Biochemist: The target is a bacterial CBS domain-containing protein: MERLRSVTVREMMTPDPYVVTEGVELLAAMEMMRDHDIRQMPVVDEDGRLVGIVTDRDLRQALSPHLYTEHETGQDVLDAYETVGEVMVGEPVTVMPDDGLEEVVDILLSTKVGGLPVVDLENAPIGIVTYLDVLAVLQESFE

The starting binder is an antibody Fv, numbered sequentially along each chain: VH: QVQLQESGPGLVKPSETLSLTCSISGVSVKYNLWSWIRQSPGKGLEWIGYIQNSRRINYNPSLKSRLTISVDTSKNQFSLKITSVTAADTAVYYCASGTHDEPRVLQYWGQGTPVTVSS VL: EIVLTQSPATLSVSPGGRASLSCRASQSILRSLSWYQQKPGQAPRLVIYGAIKLATDISPRFSGSRSGTDFNLTISRMQSGDFAVYFCQQYHNVPYTFGQGTKLEIK

This is the structural model for those sequences.
């Protein structure tokens, strides 16, 4: 227990996340997530500063299952050209590298997001912390 | 059952500092995006600024040289200070917040507290 | 700064009727637009967010729409509690800004 209280976000985070900008089309973002086997990405502005977070669930809910099938409508095609900025969670709650595990757990329990962007003092995303990262910390504590 | 309640003096003299506090129940002040908005007959609704995560602050540029927004986690409150007030600062002041799914969207509002700047 | 222009300034509608309120943004704000209802002596109340999404506990008689930078709030089957002032607000870029309001009154 004492070691769990000393774990920092810097130690447990997944560093250097893939990011997208608000103007990226939904299909392109979904392909990026599939190609890199990730389920969420920070959304950044032109200066690389965090403006949002988007998940594979957000993208799937916005895209029609009929796209590129015989049941496709004109609206299904138009929806595929919407952008990440239209479906993202803007100004998400974040953590910083020196924050502790207790704060991460508190935030994850009180919010509905699957992961937390880790930002530096310039508000640039430098990592992500997820439920899996918390579980990995717990697994290590059993040893 | 998030509830917000503004408090502070209803009358402030010109050139002095306006200080308001928003008391929060039902959720911790630490993690939400907490906003101040004011409403006057001359300017309507005006966004003043927000604080998020007790540390990330954005102010309306038209006011920012006179503004301080801060958090007191021990009291579960956040506060607004506006220095060097004039009659243009007379308004009803609201504190407001979003949800974790939509932090920028103002789902929760206080009842509002009127502030008059007068000699 | 992004200017939101609401029209008309006042709209008179009979009970049971339909109201359509307009909000135009001076530049692109994507879907980052919300609508608030305000009755005299009360705080604003969220009715629509994300341009089209219904807020919690708001009647589905309210709906929002977007075409480019033009946004609309539609209220069908008007009830006595719907007569109020309505504001749009953008939350795309700071400073966040409000429209000047549309007063919806009994005809």
């Amino acid at each position: 227990m004492e070691r769990l209280r000393s774990v920092t976000v810097r130690e447990m985070m997944t560093p250097d996340p893939y990011v997208v900008t608000e103007g990226v089309e939904l299909l392109a973002a979904m392909e990026m997530m599939r190609d890199h086997d990730i389920r969420q990405m920070p959304v950044v502005d032109e200066d690389g500063r965090l403006v949002g977070i988007v998940t594979d669930r957000d993208l799937r809910q916005a895209l029609s299952p009929h796209l590129y099938t015989e049941h496709e409508t004109g609206q299904d095609v138009l929806d595929a050209y919407e952008t990440v900025g239209e479906v993202m969670v803007g100004e998400p709650v974040t953590v910083m590298p020196d924050d502790g595990l207790e704060e991460v757990v508190d935030i994850l329990l009180s919010t509905k997001v699957g992961g937390l962007p880790v930002v530096d003092l310039e508000n640039a995303p430098i990592g992500i912390v997820t439920y899996l990262d918390v579980l990995a910390v717990l697994q290590e504590s059993f040893e | 059952q998030v509830q917000l309640q503004e408090s502070g003096p209803g009358l402030v003299k010109p050139s002095e500092t306006l200080s308001l506090t928003c008391s929060i129940s039902g959720v911790s002040v630490k993690y939400n995006l907490w906003s101040w908005i004011r409403q006057s007959p001359g300017k309507g609704l005006e966004w003043i600024g927000y604080i998020q995560n007790s540390r990330r602050i954005n102010y309306n540029p038209s006011l920012k040289s006179r503004l301080t927004i801060s958090v007191d986690t021990s009291k579960n409150q956040f506060s607004l200070k506006i220095t060097s007030v004039t009659a243009a600062d007379t308004a009803v002041y609201y504190c407001a917040s979003g949800t974790h799914d939509e932090p920028r969207v103002l789902q929760y509002w206080g009842q509002g507290t009127p502030v008059t700047v007068s000699s | 700064e992004i200017v939101l222009t609401q029209s008309p300034a006042t709209l008179s509608v009979s009970p049971g009727g339909r109201a359509s309120l307009s909000c135009r943004a001076s530049q692109s704000i994507l879907r980052s637009l919300s609508w608030y209802q305000q009755k005299p002596g009360q705080a604003p109340r969220l009715v629509i967010y994300g341009a089209i999404k219904l807020a919690t506990d708001i009647s589905p008689r309210f709906s929002g729409s977007r075409s480019g930078t033009d946004f609309n709030l539609t209220i069908s089957r008007m009830q006595s509690g719907d007569f109020a002032v309505y504001f749009c607000q953008q939350y795309h870029n700071v400073p966040y800004t409000f429209g000047q309001g549309t007063k919806l009154e009994i005809k």

Where is the site?

Structural biologist: It spans the target's loop from M88 to M96 and helical residues on either side, including E86, D106 and I107. Every structure and outcome here is computed, not measured. Each mutant is compared with the parent, the best design so far.

Biochemist: What do heavy-chain N53Y and R104G do?

Structural biologist: The modelled interaction gets much weaker, with no reliable pose. In the parent, N53 in CDR-H2 hydrogen-bonds to the backbone of target T94, and R104 in CDR-H3 lies against target G90 and E91. Tyrosine may crowd one spot while glycine empties the other.

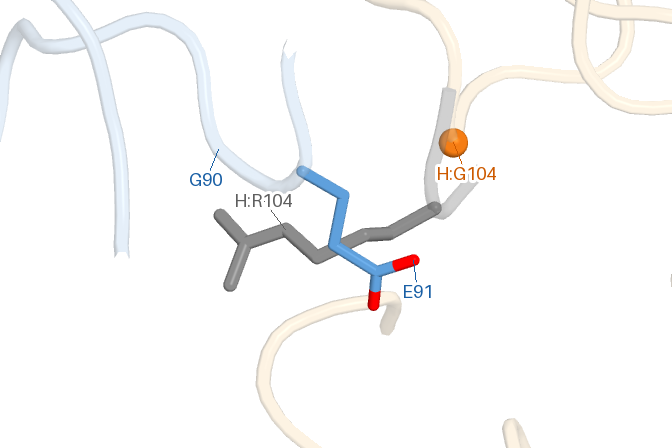
Heavy-chain R104G near target G90 and E91, with the old side chain gray, the new orange and target residues blue. These views use one predicted model apiece and draw its polar contacts as dashes; a bond that most other predictions lack is treated as absent in the text.

Biochemist: And heavy-chain N53V with R56Y?

Structural biologist: This mutant is modelled as far weaker and cannot be placed with confidence. Valine's side chain cannot hydrogen-bond to target T94, and tyrosine lacks the charge for R56's salt bridge from CDR-H2 to target E91. Either could matter.

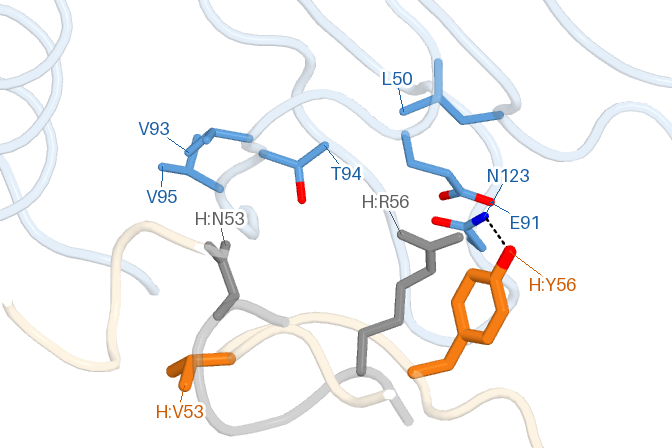
Heavy-chain R56Y and N53V near target E91, V93 and T94.

Biochemist: How about heavy-chain Y31G and R55K?

Structural biologist: The modelled interaction weakens sharply, leaving the pose uncertain. Glycine removes a CDR-H1 tyrosine that packs against target D106 and I107 and hydrogen-bonds to D106. Lysine keeps the charge, but may not reproduce R55's packing from CDR-H2 on target M96 or its salt bridge to D99.

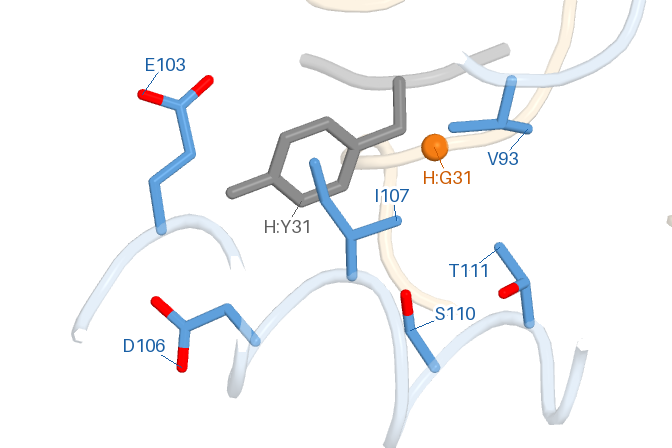
Heavy-chain Y31G near target D106 and I107.

Biochemist: What about heavy-chain S28T with light-chain Y96R?

Structural biologist: The modelled interaction gets stronger, and this becomes the parent. In CDR-L3, tyrosine only grazed target E91, whereas arginine forms a salt bridge with it. In CDR-H1, threonine brushes target S110, where serine had no steady contact. The charge pair plausibly helps, though the replacements aren't separated.

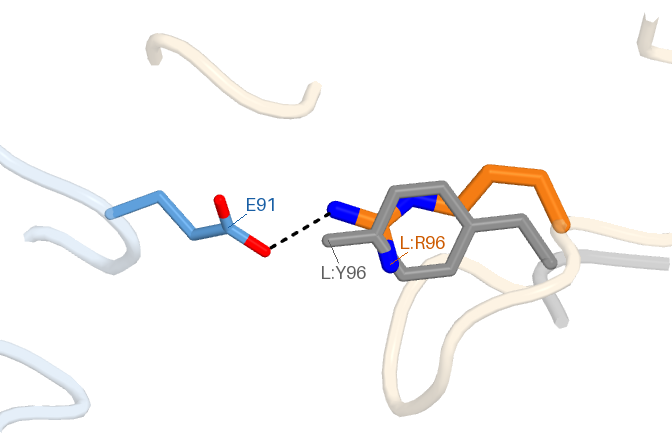
Light-chain Y96R near target E91.

Biochemist: Heavy-chain R55S and R56L?

Structural biologist: The result is a far weaker modelled interaction without a trustworthy pose. The arginines formed salt bridges with target D99 and E91, and neither neutral replacement can do that.

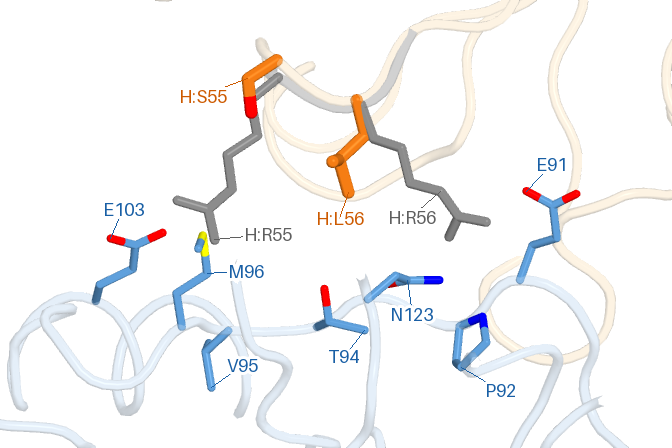
Heavy-chain R55S and R56L, laid onto the parent's pose, near target E91 and M96.

Biochemist: What happens with heavy-chain L33Y and light-chain L30M?

Structural biologist: The modelled interaction becomes much weaker, and no convincing pose emerges. Heavy-chain L33 in CDR-H1 rested on target E91, and light-chain L30 in CDR-L1 on target E22 and G85. A bulkier ring or a longer, more flexible chain may fit poorly there.

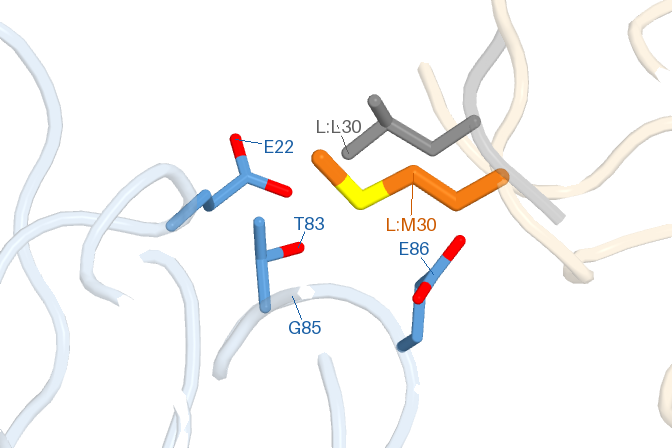
Light-chain L30M near target E22 and G85.

Biochemist: And heavy-chain Y31R with D101N?

Structural biologist: That greatly weakens the modelled interaction and leaves no dependable pose. D101 in CDR-H3 hardly reached target V89, while Y31 covered target V93, D106, I107, S110 and T111. Arginine could pair with D106, but probably cannot replace that ring packing.

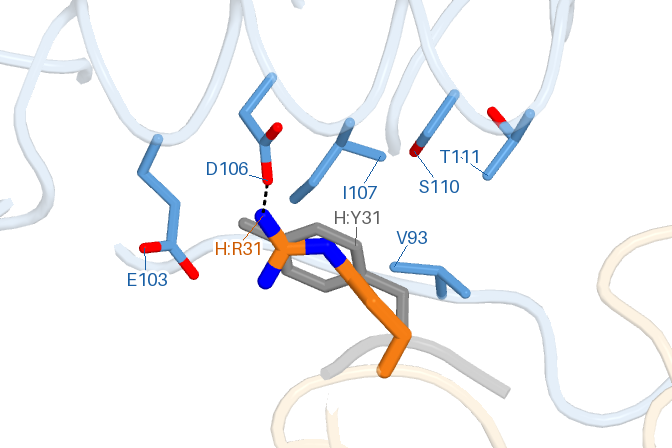
Heavy-chain Y31R near target V93, D106 and I107.

Biochemist: Heavy-chain Y31D with R55K?

Structural biologist: It is modelled as far weaker, with the pose unresolved. Aspartate gives up the ring and would bring negative charge near target D106. Lysine may also disturb R55's contacts with target M96 and D99.

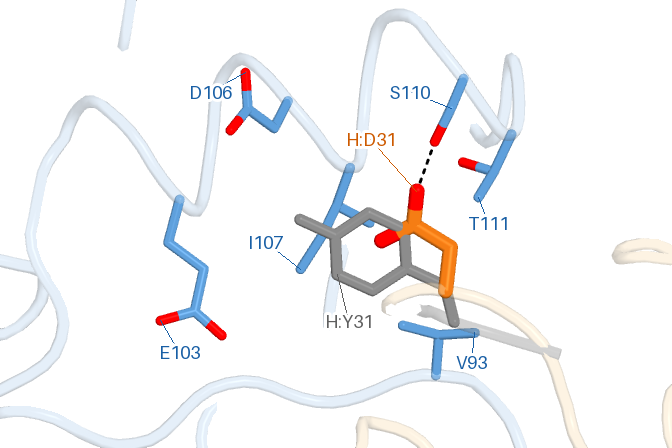
Heavy-chain Y31D near target E103, D106 and I107.

Biochemist: How do heavy-chain R55F and light-chain V94L fare?

Structural biologist: The modelled interaction gets weaker. Phenylalanine still packs on target M96 but loses the salt bridge to D99, and leucine in CDR-L3 drops valine's faint touch on target E91. Salt bridges from heavy-chain R56 to target E91 and light-chain R31 to target E82 also go, perhaps outweighing some new contacts.

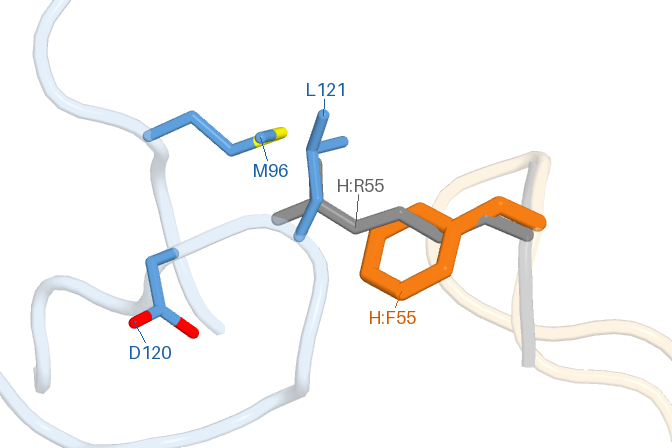
Heavy-chain R55F near target M96, with the parent laid onto the new pose.

Biochemist: Heavy-chain Y31G with light-chain R96Q?

Structural biologist: A much weaker modelled interaction follows, with no credible pose. The tyrosine's packing around target I107 and the arginine's salt bridge to target E91 are removed together, so their costs can't be separated.

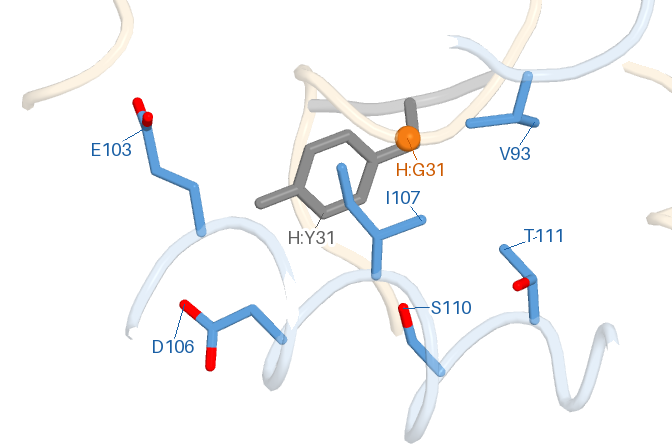
Heavy-chain Y31G near target D106, I107 and T111.

Biochemist: What about light-chain V94G and R96Y?

Structural biologist: The modelled interaction is about the same, and the parent stays. Glycine loses a marginal contact with target E91, and tyrosine trades the salt bridge there for a light touch. That bridge therefore seems dispensable, at least alongside glycine.

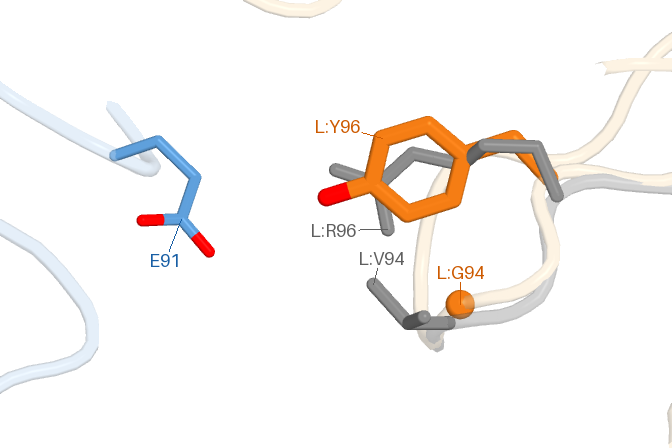
Light-chain R96Y and V94G near target E91.

Biochemist: And heavy-chain E102Q with light-chain R96Y?

Structural biologist: Here the modelled interaction weakens. The bridge to target E91 goes again, while neither glutamate nor glutamine in CDR-H3 steadily touches the target. The contacts don't explain the difference from the previous mutant.

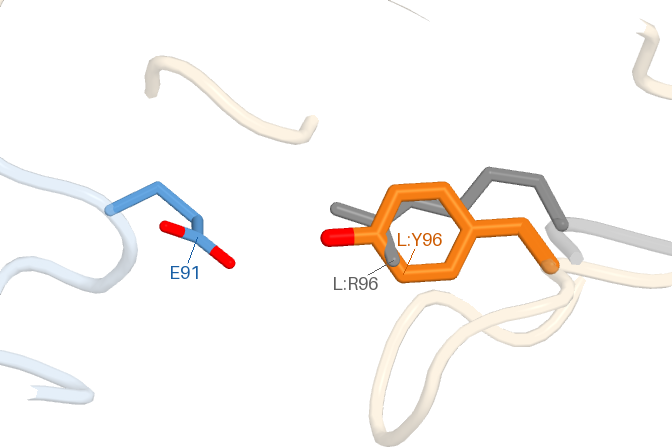
Light-chain R96Y beside target E91.

Biochemist: Heavy-chain Q52H and R104S?

Structural biologist: The modelled interaction is weaker, and the pose changes. Q52 in CDR-H2 hydrogen-bonded to the backbone of target E91, and R104 packed on target G90 and E91. Now histidine meets target P15 and serine hydrogen-bonds to target D16, suggesting the original contacts help position the antibody.

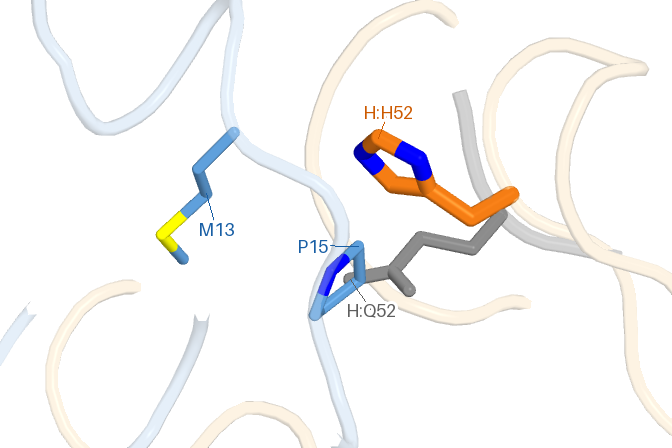
Heavy-chain Q52H near target M13 and P15, with the parent laid onto the new pose.

Biochemist: How about heavy-chain Q52Y with P103L?

Structural biologist: The modelled interaction gets far weaker, and the placement is unreliable. Tyrosine may not reproduce the backbone hydrogen bond to target E91, and losing the rigid proline against target V89 may reshape CDR-H3.

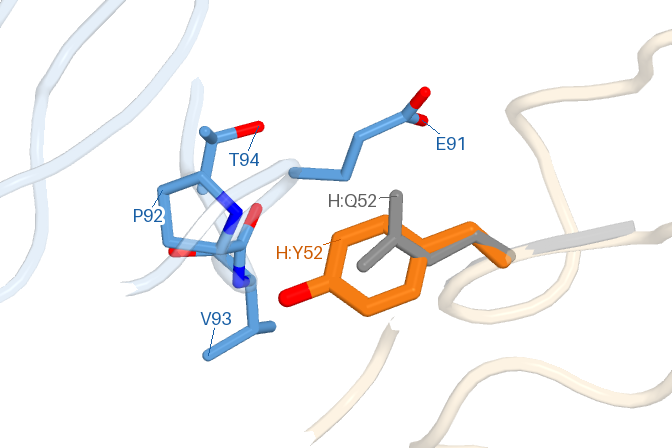
Heavy-chain Q52Y, laid onto the parent's pose, near target E91 and P92.

Biochemist: What do heavy-chain N53Q and D101Q give?

Structural biologist: They give a stronger modelled interaction and a new parent. Q53 keeps the hydrogen bond to target T94's backbone and adds packing on V93. Q101 exchanges a glancing contact with target V89 for a hydrogen bond to T111's backbone. The longer amides probably reach further. Heavy-chain R55 also switches from target D99 to hydrogen bonds with T94, while light-chain R31 loses its bridge to target E86.

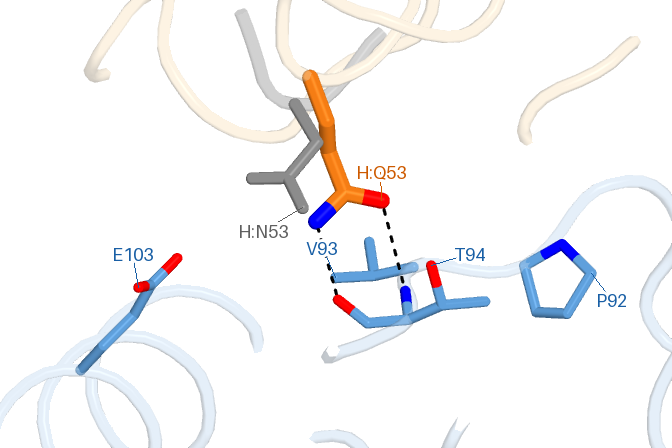
Heavy-chain N53Q near target V93 and T94.

Biochemist: Heavy-chain Y31N with Q52W?

Structural biologist: The modelled interaction weakens greatly. Asparagine hydrogen-bonds to target S110 but loses tyrosine's broad packing and its bond to D106. Tryptophan lies over target E91, P92 and V93 without glutamine's backbone hydrogen bond. Heavy-chain Q101 also lets go of target T111. The added bulk apparently doesn't compensate.

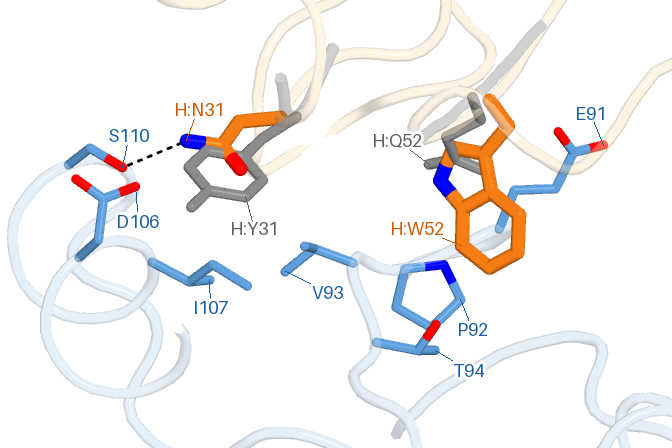
Heavy-chain Y31N and Q52W near target E91, V93, D106 and S110.

Biochemist: And heavy-chain R56N with light-chain R31S?

Structural biologist: The modelled interaction strengthens, and both are kept. Heavy-chain R56 only skimmed the target in this parent, whereas asparagine hydrogen-bonds to E91. Serine in CDR-L1 gives up arginine's salt bridge to target E82 and packs on Y81 and E86. Target Y81 also gains a hydrogen bond with the backbone of light-chain G50 and packing from light-chain I52 and K53. The smaller side chain may let CDR-L2 approach.

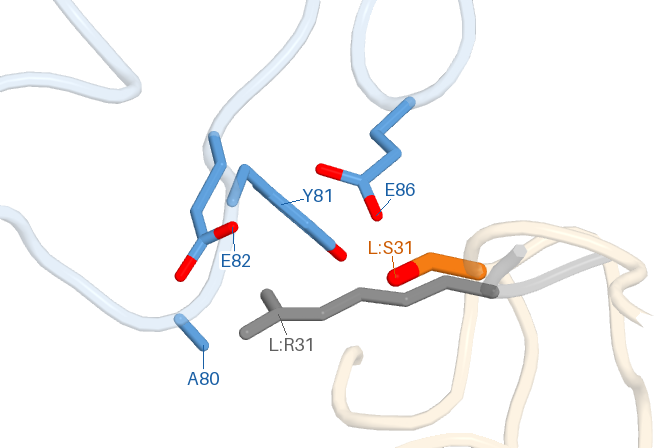
Light-chain R31S near target Y81, E82 and E86.

Biochemist: Which design is best overall?

Structural biologist: That last mutant, with a confidently predicted interface and a modelled interaction far stronger than at the start. It carries heavy-chain S28T, N53Q, R56N and D101Q, and light-chain R31S and Y96R: VH: QVQLQESGPGLVKPSETLSLTCSISGVTVKYNLWSWIRQSPGKGLEWIGYIQQSRNINYNPSLKSRLTISVDTSKNQFSLKITSVTAADTAVYYCASGTHQEPRVLQYWGQGTPVTVSS VL: EIVLTQSPATLSVSPGGRASLSCRASQSILSSLSWYQQKPGQAPRLVIYGAIKLATDISPRFSGSRSGTDFNLTISRMQSGDFAVYFCQQYHNVPRTFGQGTKLEIK

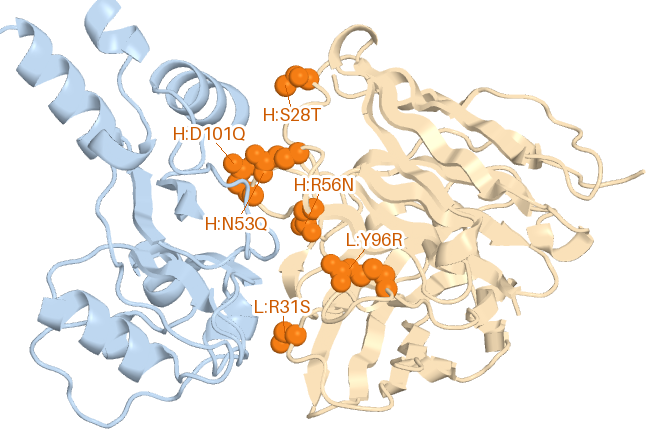
The final complex, target pale blue and binder pale orange, with side chains that differ from the start as orange spheres.

Biochemist: What does this target want from a binder?

Structural biologist: The predictions favor an aromatic hydrogen-bond donor, heavy-chain Y31, against target D106 and I107. Around target E91 they favor polar partners, heavy-chain Y50, Q52 and N56, with packing from heavy-chain L33, P103 and R104. Glutamines at heavy-chain 53 and 101 suit the backbone of target T94 and T111, and arginine at heavy-chain 55 suits T94 and M96. On the light chain, a small residue at 31 accompanies closer contact with target Y81, while framework R66 pairs with target E86.

The predictions argue against replacing heavy-chain Y31, R55 or R104, putting rings at heavy-chain 52, or keeping every salt bridge for its own sake. Because all replacements come in pairs, these single-position preferences remain inferences.